Target, ribosomal protein S18 acetylase RimI from Alphaproteobacteria: MKNTQNIQLRPATPDDVEPLTALSYKTIRVKYPDIIGADMVEGYIASGAVPQYYRDRNTFTRVAVLDGEVIGACALRGNAVDLMMVTLDHHRSGVGSALLSEAETILFADHGEISLESFRDNRQAVDFYAKHGWVMQEAFTDPDYGIAMVRMTKQRKD

Starting minibinder: MKRKVEIEIRRDPDDPDSYILEVFVDGEEEPILVLGLTEEEVEYLRSNRENVRNFLQAQLDMSSYEEFAENAPRIVGIFIRLLANGPGSGS

The predicted pose of the binder on its target:
Amino acid sequence: MKNTQNIQLRPATPDDVEPLTALSYKTIRVKYPDIIGADMVEGYIASGAVPQYYRDRNTFTRVAVLDGEVIGACALRGNAVDLMMVTLDHHRSGVGSALLSEAETILFADHGEISLESFRDNRQAVDFYAKHGWVMQEAFTDPDYGIAMVRMTKQRKD
Amino acid sequence: MKRKVEIEIRRDPDDPDSYILEVFVDGEEEPILVLGLTEEEVEYLRSNRENVRNFLQAQLDMSSYEEFAENAPRIVGIFIRLLANGPGSGS
Repeated sequence: MKNTQNIQLRPATPDDVEPLTALSYKTIRVKYPDIIGADMVEGYIASGAVPQYYRDRNTFTRVAVLDGEVIGACALRGNAVDLMMVTLDHHRSGVGSALLSEAETILFADHGEISLESFRDNRQAVDFYAKHGWVMQEAFTDPDYGIAMVRMTKQRKD
Repeated sequence: MKRKVEIEIRRDPDDPDSYILEVFVDGEEEPILVLGLTEEEVEYLRSNRENVRNFLQAQLDMSSYEEFAENAPRIVGIFIRLLANGPGSGS
């Protein structure tokens, strides 16, 4: 019997780099080919940048753990949510909401406005943030890059 | 025979307060791309020098030279975005 209500949030450690990398490869292979193209996805995976990201951001990353397994992460930078990643198996289980709520608490302690950027065409992510009170500020198609992006913000409440 | 990608990150010779990325193929003297960098982008690229080279090499290996050269600004721009926001960009 799975206990999906027993999700633990904690800081990342160096031991989390490998499981976060594996989780990320599964997720980006499913979600990103329609956004940036399959060749870009496979090149990104082959480059080694994903484990390097988790090593470099380790002290700024919170993880979600269920039954001893890392099932999601949220990395923060400045006033921003840098990364939100949840295993595909748990996308409708409240893990993303829990990570985002914690991130907002941390960021609003020092900032009146917090931000994030997303591929516009990752519509599930954009809708998720909108449902949590984030407001679209800008939608751009960069003429040189050809990838549609959005910037979203949220204001600290009085 | 496989073509080889090299990169350099250096101060702009025309503006020493800023940095550029240069992309070279097959050891040629002239880069196929020169891209101005923000301070933040310099930090990401320097921390990921070999990852950037590997990514560009993979894209060149999967396309013709002409396609790679035409798309190089887009290819680099997408990868800089991925370095900045990681694998969860918009996730």

All structures were computed, so every effect on binding is a prediction and not a measurement.

## Variant 1: positions 73 and 74

The starting binder received p.Pro73Met and p.Arg74Val in helix 2. Pro73 had only grazed target Tyr145, while Arg74 had rested against Tyr145 and Ile147. The pair was predicted to leave the binder holding the target far less tightly, and was dropped. Met73 reached target Asp144, but Val74 scarcely met Asp144 or Tyr145. Valine may have been too short to cover the surface that arginine had covered.

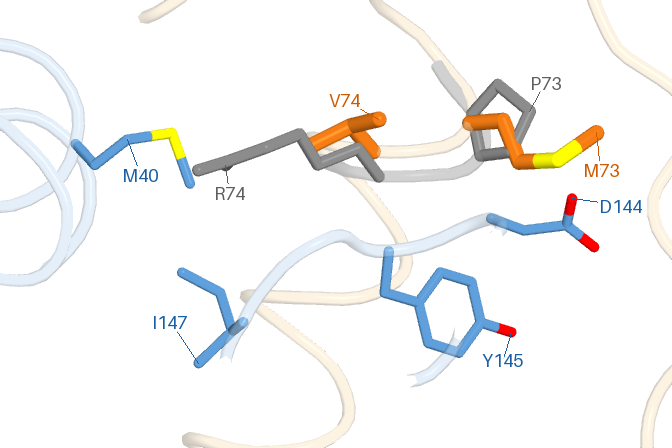
Binder p.Arg74Val and p.Pro73Met near target Asp144, Tyr145 and Ile147, with old side chains gray, new ones orange and target residues blue. Throughout, dashed lines are the polar contacts of just the one model drawn; a bond that most other predictions lack is treated as absent in the text.

## Variant 2: positions 79 and 88

This variant combined p.Phe79Tyr in helix 2 with p.Gly88Lys in the binder's tail loop. Phe79 had lain against target Tyr44, Ser47 and Ala49, and Gly88 had brushed Tyr32 and the Leu83–Met85 strand. The replacements made predicted binding weaker and were not kept. Tyr79 added a hydrogen bond to target Ser47, and Lys88 bonded to Tyr32, Asp82, Glu117 and Asn122. These bonds perhaps did not repay the cost of removing water from the new polar groups.

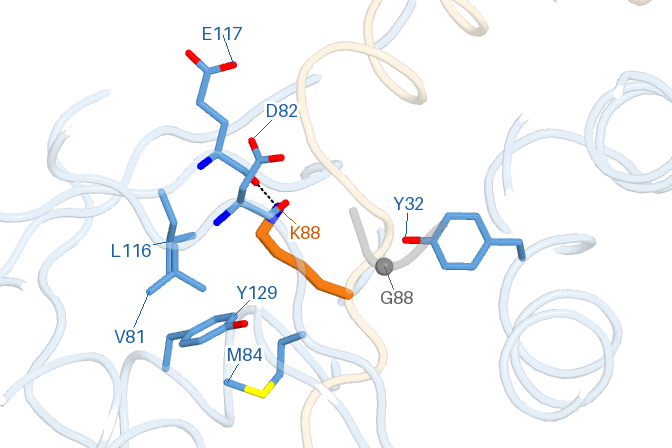
Binder p.Gly88Lys among target Tyr32, Asp82, Glu117 and Tyr129.

## Variant 3: positions 59 and 87

The binder took p.Gln59Asn in helix 1 and p.Pro87Asp in the tail. Gln59 had hydrogen-bonded to the backbone of target Asp39 and touched Met40; Pro87 had nestled among target residues including Tyr44, Val50, Tyr53 and Tyr54. Once both were introduced, the modelled binder became neither appreciably tighter nor weaker, so the starting design stayed. The shorter Asn59 lost its hydrogen bond, and Asp87 paired backbones with target Met84. The binder also shifted, forming hydrogen bonds elsewhere that may have offset the lost packing.

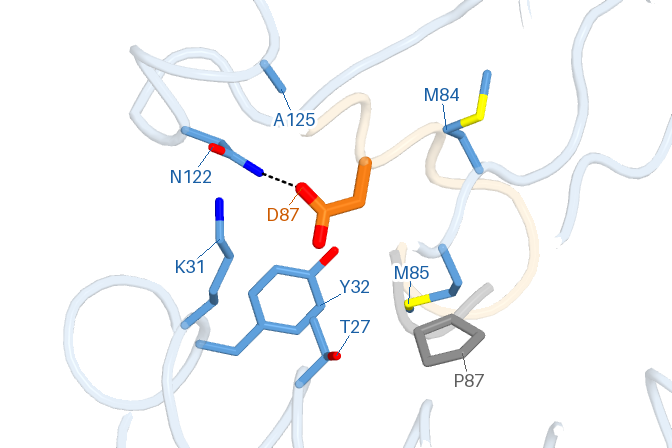
Binder p.Pro87Asp near target Tyr32, Met84 and Met85, with the old binder laid onto the new pose.

## Variant 4: positions 62 and 77

The replacements were p.Met62Arg in binder helix 1 and p.Gly77Leu in helix 2. Met62 had leaned on target Asp39, and Gly77 had hardly reached Tyr145. This mutant was expected to bind less avidly than the best design so far and was set aside. Arg62 formed a salt bridge with target Asp39 and Leu77 met Tyr145, but the bridge from binder Glu40 to target Arg77 disappeared. The contacts did not clearly explain the decline.

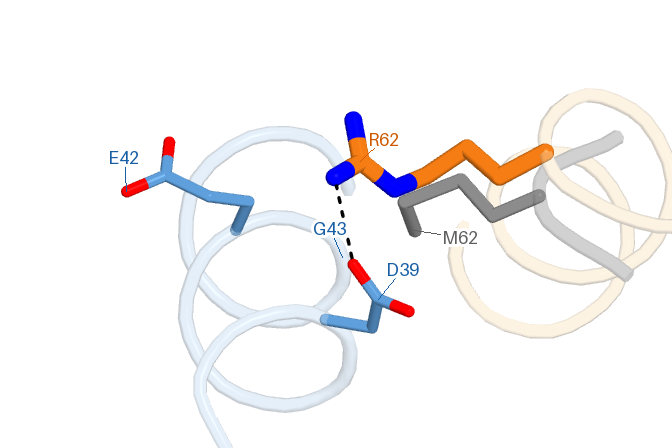
Binder p.Met62Arg beside target Asp39, Glu42 and Gly43.

## Variant 5: positions 47 and 51

Binder helix 1 received p.Ser47Asp and p.Asn51Asp. Its Ser47 had skimmed target Gln52 and Asp56, while Asn51 had sat against target Ser47, Gly48 and Ala49. When the pair entered the best design so far, predicted binding declined sharply, and neither was retained. The binder could not be placed reliably, leaving its new contacts unknown. Negative charge near target Asp56, or against backbone carbonyls, was a possible cause.

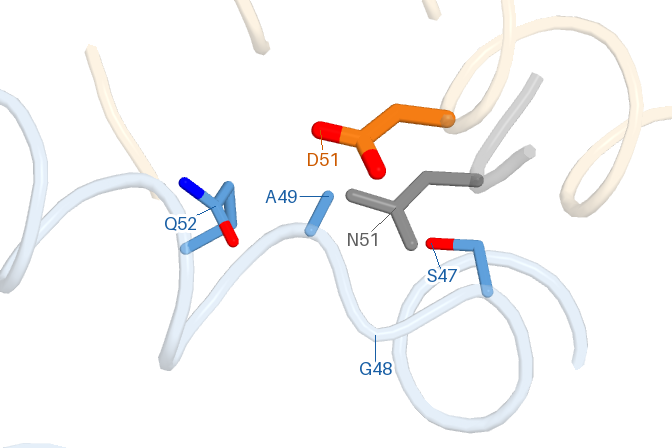
Binder p.Asn51Asp with target Ser47, Gly48, Ala49 and Gln52.

## Variant 6: positions 62 and 81

Here p.Met62Arg was paired with p.Arg81Met in binder helix 2. Met62 had contacted target Asp39; Arg81 had formed a salt bridge with Glu117 and touched Met149. The computed verdict was a gain, and this became the best design so far. Met81 settled against target Ile147 and Met149, binder Leu82 gained target Tyr32 and Ile36, and Arg62 made only glancing contacts. An uncharged, flexible side chain plausibly suited the hydrophobic patch by position 81, although neither replacement was tested alone.

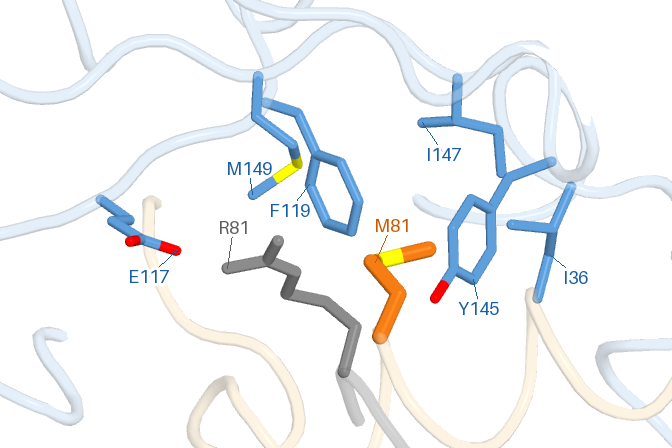
Binder p.Arg81Met facing target Glu117, Phe119, Ile147 and Met149.

## Variant 7: positions 70 and 89

The updated binder received p.Glu70Lys in helix 2 and p.Ser89Pro in the tail. Glu70 had no lasting target contact, whereas Ser89 had touched target Leu83 and hydrogen-bonded to the Met84 backbone. In the prediction, the pair left the binder much less tightly bound, and it was discarded. Lys70 stayed off the target, and Pro89 made only faint contacts. Proline cannot donate a hydrogen bond, which may have mattered here, but its effect could not be separated from the charge reversal.

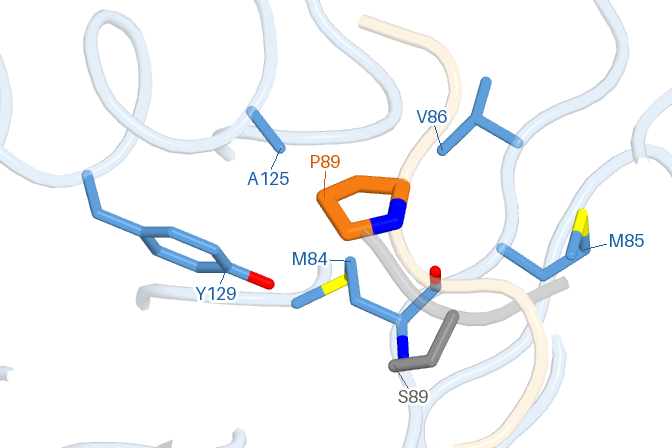
Binder p.Ser89Pro near target Met84, Ala125 and Tyr129, with the old binder superposed on the new pose.

## Variant 8: positions 78 and 82

Both p.Ile78Leu and p.Leu82Met lay in binder helix 2. Ile78 had fitted against target Ile36, Met40 and Ile147, and Leu82 against Tyr32, Ile36 and Tyr44. Together they made modelled binding far weaker and were not adopted. Leu78 kept the same partners, but Met82 held only target Tyr44, and the tail lost backbone bonds. This surface seemed to depend on side-chain shape as well as hydrophobicity.

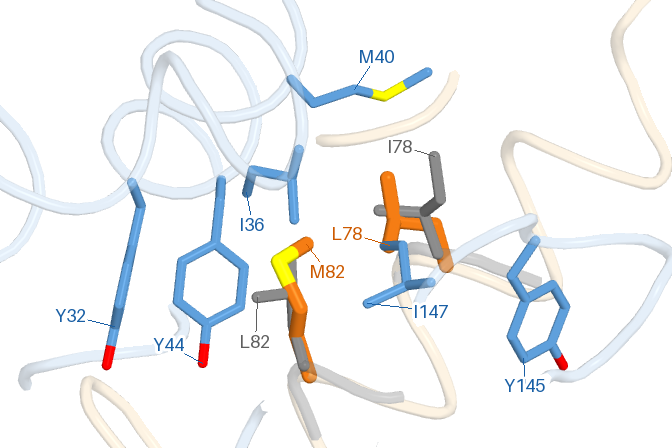
Binder p.Ile78Leu and p.Leu82Met with target Tyr32, Ile36, Met40, Tyr44 and Ile147.

## Variant 9: positions 58 and 86

This binder carried p.Ala58Leu in helix 1 and p.Gly86Glu in the tail. Ala58 had just reached target Gly43, and Gly86 had shared a backbone hydrogen bond with Asp82. Once both were introduced, it became a much weaker predicted binder and was dropped. Leu58 pressed on target Gly43 and Ala46, while Glu86 paired with the Met84 and Val86 backbones. The binder shifted and lost contacts with target Ser47, suggesting that the original arrangement lacked room for the added bulk.

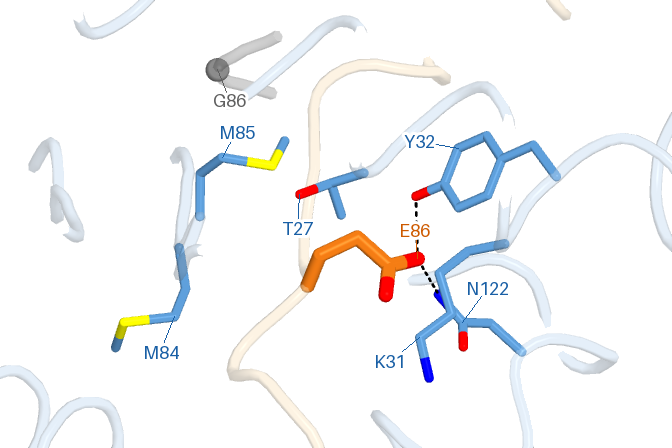
Binder p.Gly86Glu near target Thr27, Lys31, Tyr32 and Met84, with the old binder overlaid on the new pose.

## Variant 10: positions 85 and 90

The binder's tail received p.Asn85Lys and p.Gly90Trp. Asn85 had lightly touched target Tyr44, Asp82, Glu117 and Met149; the Gly90 backbone had bonded to Met84 and Asn122. The mutant was expected to bind far less avidly than the best design so far, which remained in place. Lys85 lay against target Glu117 and Met149, and Trp90 kept its backbone bonds while reaching Gln124 and Ala125. Binder Gly86 and Pro87 lost hydrogen bonds, so the larger residues may have strained the tail.

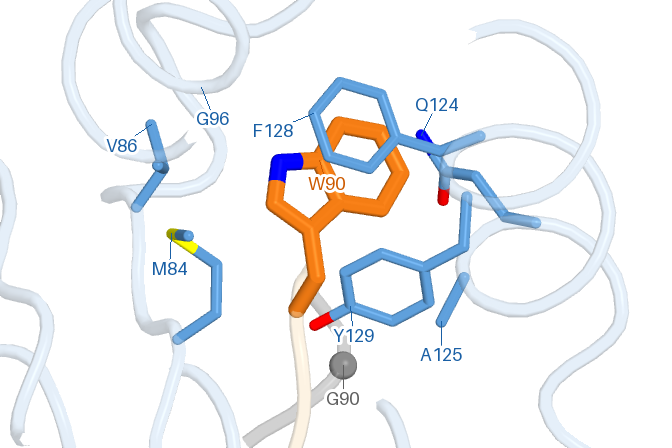
Binder p.Gly90Trp beside target Met84, Gln124 and Ala125.

## Variant 11: positions 79 and 89

Next came p.Phe79Leu and p.Ser89Lys. Binder Phe79 had covered target Tyr44, Ser47 and Ala49, and Ser89 had engaged Leu83 and Met84 of the target. When these went into the best design so far, computed binding fell steeply, and both were rejected. No dependable arrangement of the complex emerged. Losing the aromatic ring or crowding the tail with a long, charged residue could each have contributed.

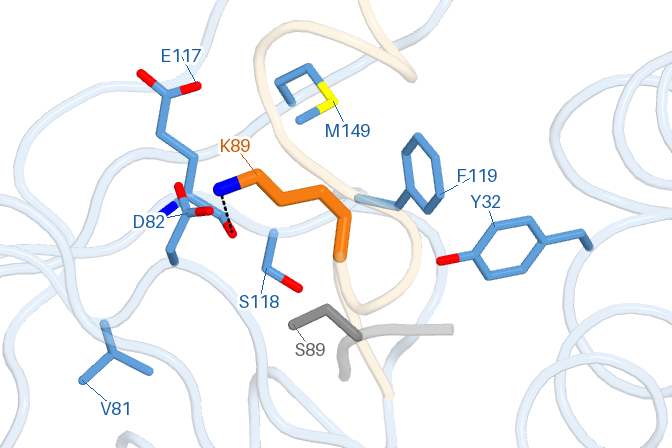
Binder p.Ser89Lys with target Tyr32, Asp82, Glu117 and Phe119.

## Variant 12: positions 41 and 83

The binder took p.Glu41Asp in helix 1 and p.Leu83Tyr in helix 2. Glu41 had no persistent partner on the target, and Leu83 had grazed target Ala49. The predicted verdict was a loss, and neither was carried forward. Asp41 remained unengaged, while Tyr83 lay against target Gln52, Tyr53 and Arg57 and hydrogen-bonded to Asp56 and Tyr44. Contacts with target Ser47 and Met84 were lost elsewhere, possibly the price of accommodating the ring.

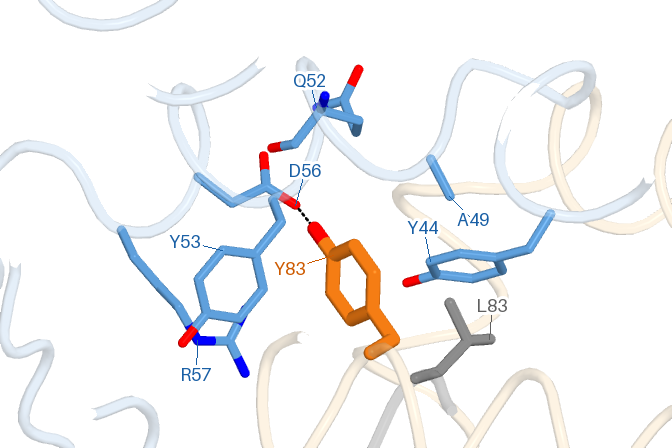
Binder p.Leu83Tyr among target Gln52, Tyr53, Asp56 and Arg57.

## Variant 13: positions 59 and 91

This variant joined p.Gln59Lys with p.Ser91Leu at the binder's C-terminus. Gln59 had bonded to the target Asp39 backbone and touched Met40; the Ser91 backbone had bonded to target Met84 and His91. The pair was predicted to leave the binder far more loosely attached and was not kept. The complex was too uncertain to read contacts from. Either replacement might have disturbed a hydrogen-bonded anchor.

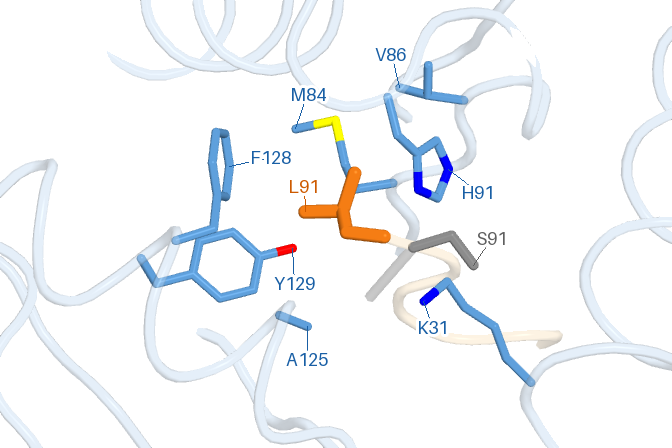
Binder p.Ser91Leu near target Met84, Val86 and His91.

## Variant 14: positions 32 and 75

The replacements were p.Ile32Val in binder strand 3 and p.Ile75Met in helix 2. Ile32 had made no regular contact with the target, and Ile75 had rested on target Met40. They made predicted binding stronger, and both joined the best design so far. Val32 stayed away from the target and Met75 still met Met40, so the contacts did not explain the gain. Unbranched methionine may have fitted more comfortably, or valine may have subtly adjusted the binder's fold.

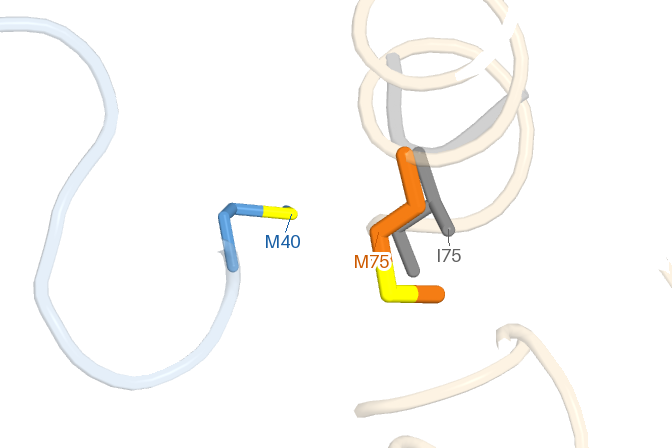
Binder p.Ile75Met beside target Met40.

## Variant 15: positions 44 and 77

The revised binder received p.Tyr44Leu in helix 1 and p.Gly77Arg in helix 2. Its Tyr44 had by now only brushed target Arg77, as its Gly77 had target Tyr145. When both were introduced, modelled binding held roughly steady, and the best design so far was unchanged. Leu44 skimmed target Arg57, while binder Arg77 lay on target Tyr145 and formed a salt bridge with Asp142. Hydrogen bonds lost in the tail may have cancelled any benefit.

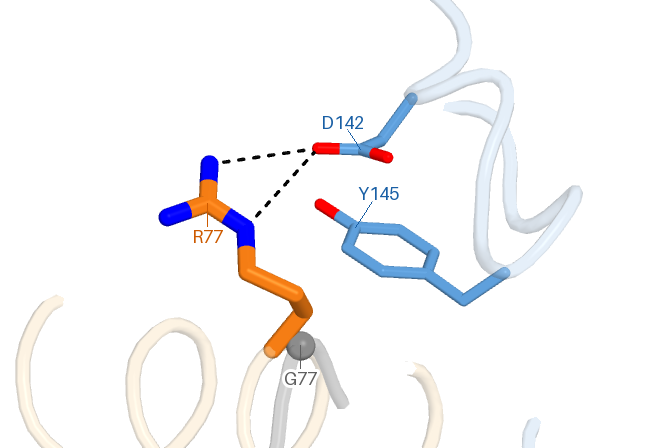
Binder p.Gly77Arg with target Asp142 and Tyr145.

## Variant 16: positions 77 and 89

Here p.Gly77Arg accompanied p.Ser89Pro. Binder Gly77 had scarcely met target Tyr145, and Ser89 had bonded to target Tyr32 and Met84 while touching Leu83. The mutant was expected to bind about as well as the best design so far and was not adopted. Binder Arg77 bridged to target Asp144 and covered Tyr145, and Pro89 traded serine's hydrogen bonds for contact with Phe119. Gains and losses may have balanced, and the contrast with variant 7 suggested that proline was tolerable in some combinations.

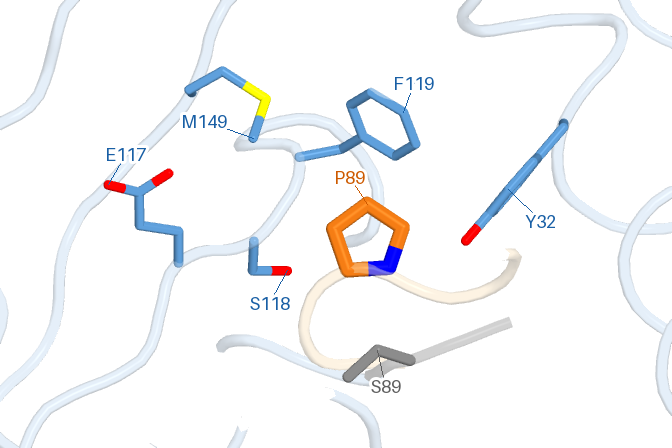
Binder p.Ser89Pro near target Tyr32, Glu117 and Phe119, with the old binder laid onto the new pose.

## Resulting design

Variant 14 was the best overall, carrying p.Ile32Val, p.Met62Arg, p.Ile75Met and p.Arg81Met. It was predicted to bind far better than the starting design, with a confidently modelled interface.

Final sequence: MKRKVEIEIRRDPDDPDSYILEVFVDGEEEPVLVLGLTEEEVEYLRSNRENVRNFLQAQLDRSSYEEFAENAPRMVGIFIMLLANGPGSGS

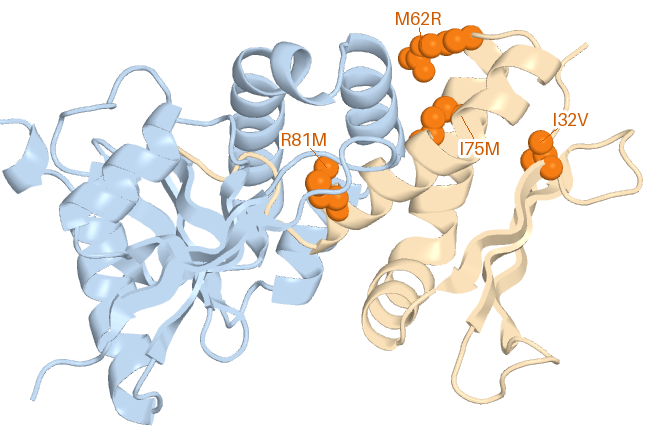
The whole final complex, with the target pale blue, the binder pale orange and side chains that differ from the start as orange spheres.

## What the target wanted

The predictions favored a hydrophobic face on binder helix 2: Met75 on target Met40; Ile78 on Ile36, Met40 and Ile147; Phe79 on Tyr44 and Ser47; Met81 on Phe119, Ile147 and Met149; and Leu82 on Tyr32, Ile36 and Tyr44. In helix 1, they favored aromatic Phe55 against target Met40, Gly43 and Tyr44, with neutral amides at binder positions 51, 54 and 59 bonding to the target backbone. In the tail, positions 86 to 91, small residues allowed backbone pairing with target Asp82 and Met84, while Pro87 sat among target Val50, Tyr53 and Tyr54.

The predictions disfavored variants with acids at binder positions 47 and 51, valine at 74, even conservative replacements at 78, 79 and 82, or large side chains in place of the tail's glycines and serines. Added salt bridges did not reliably improve predicted binding. Because all replacements came in pairs, each single-position preference remained an inference.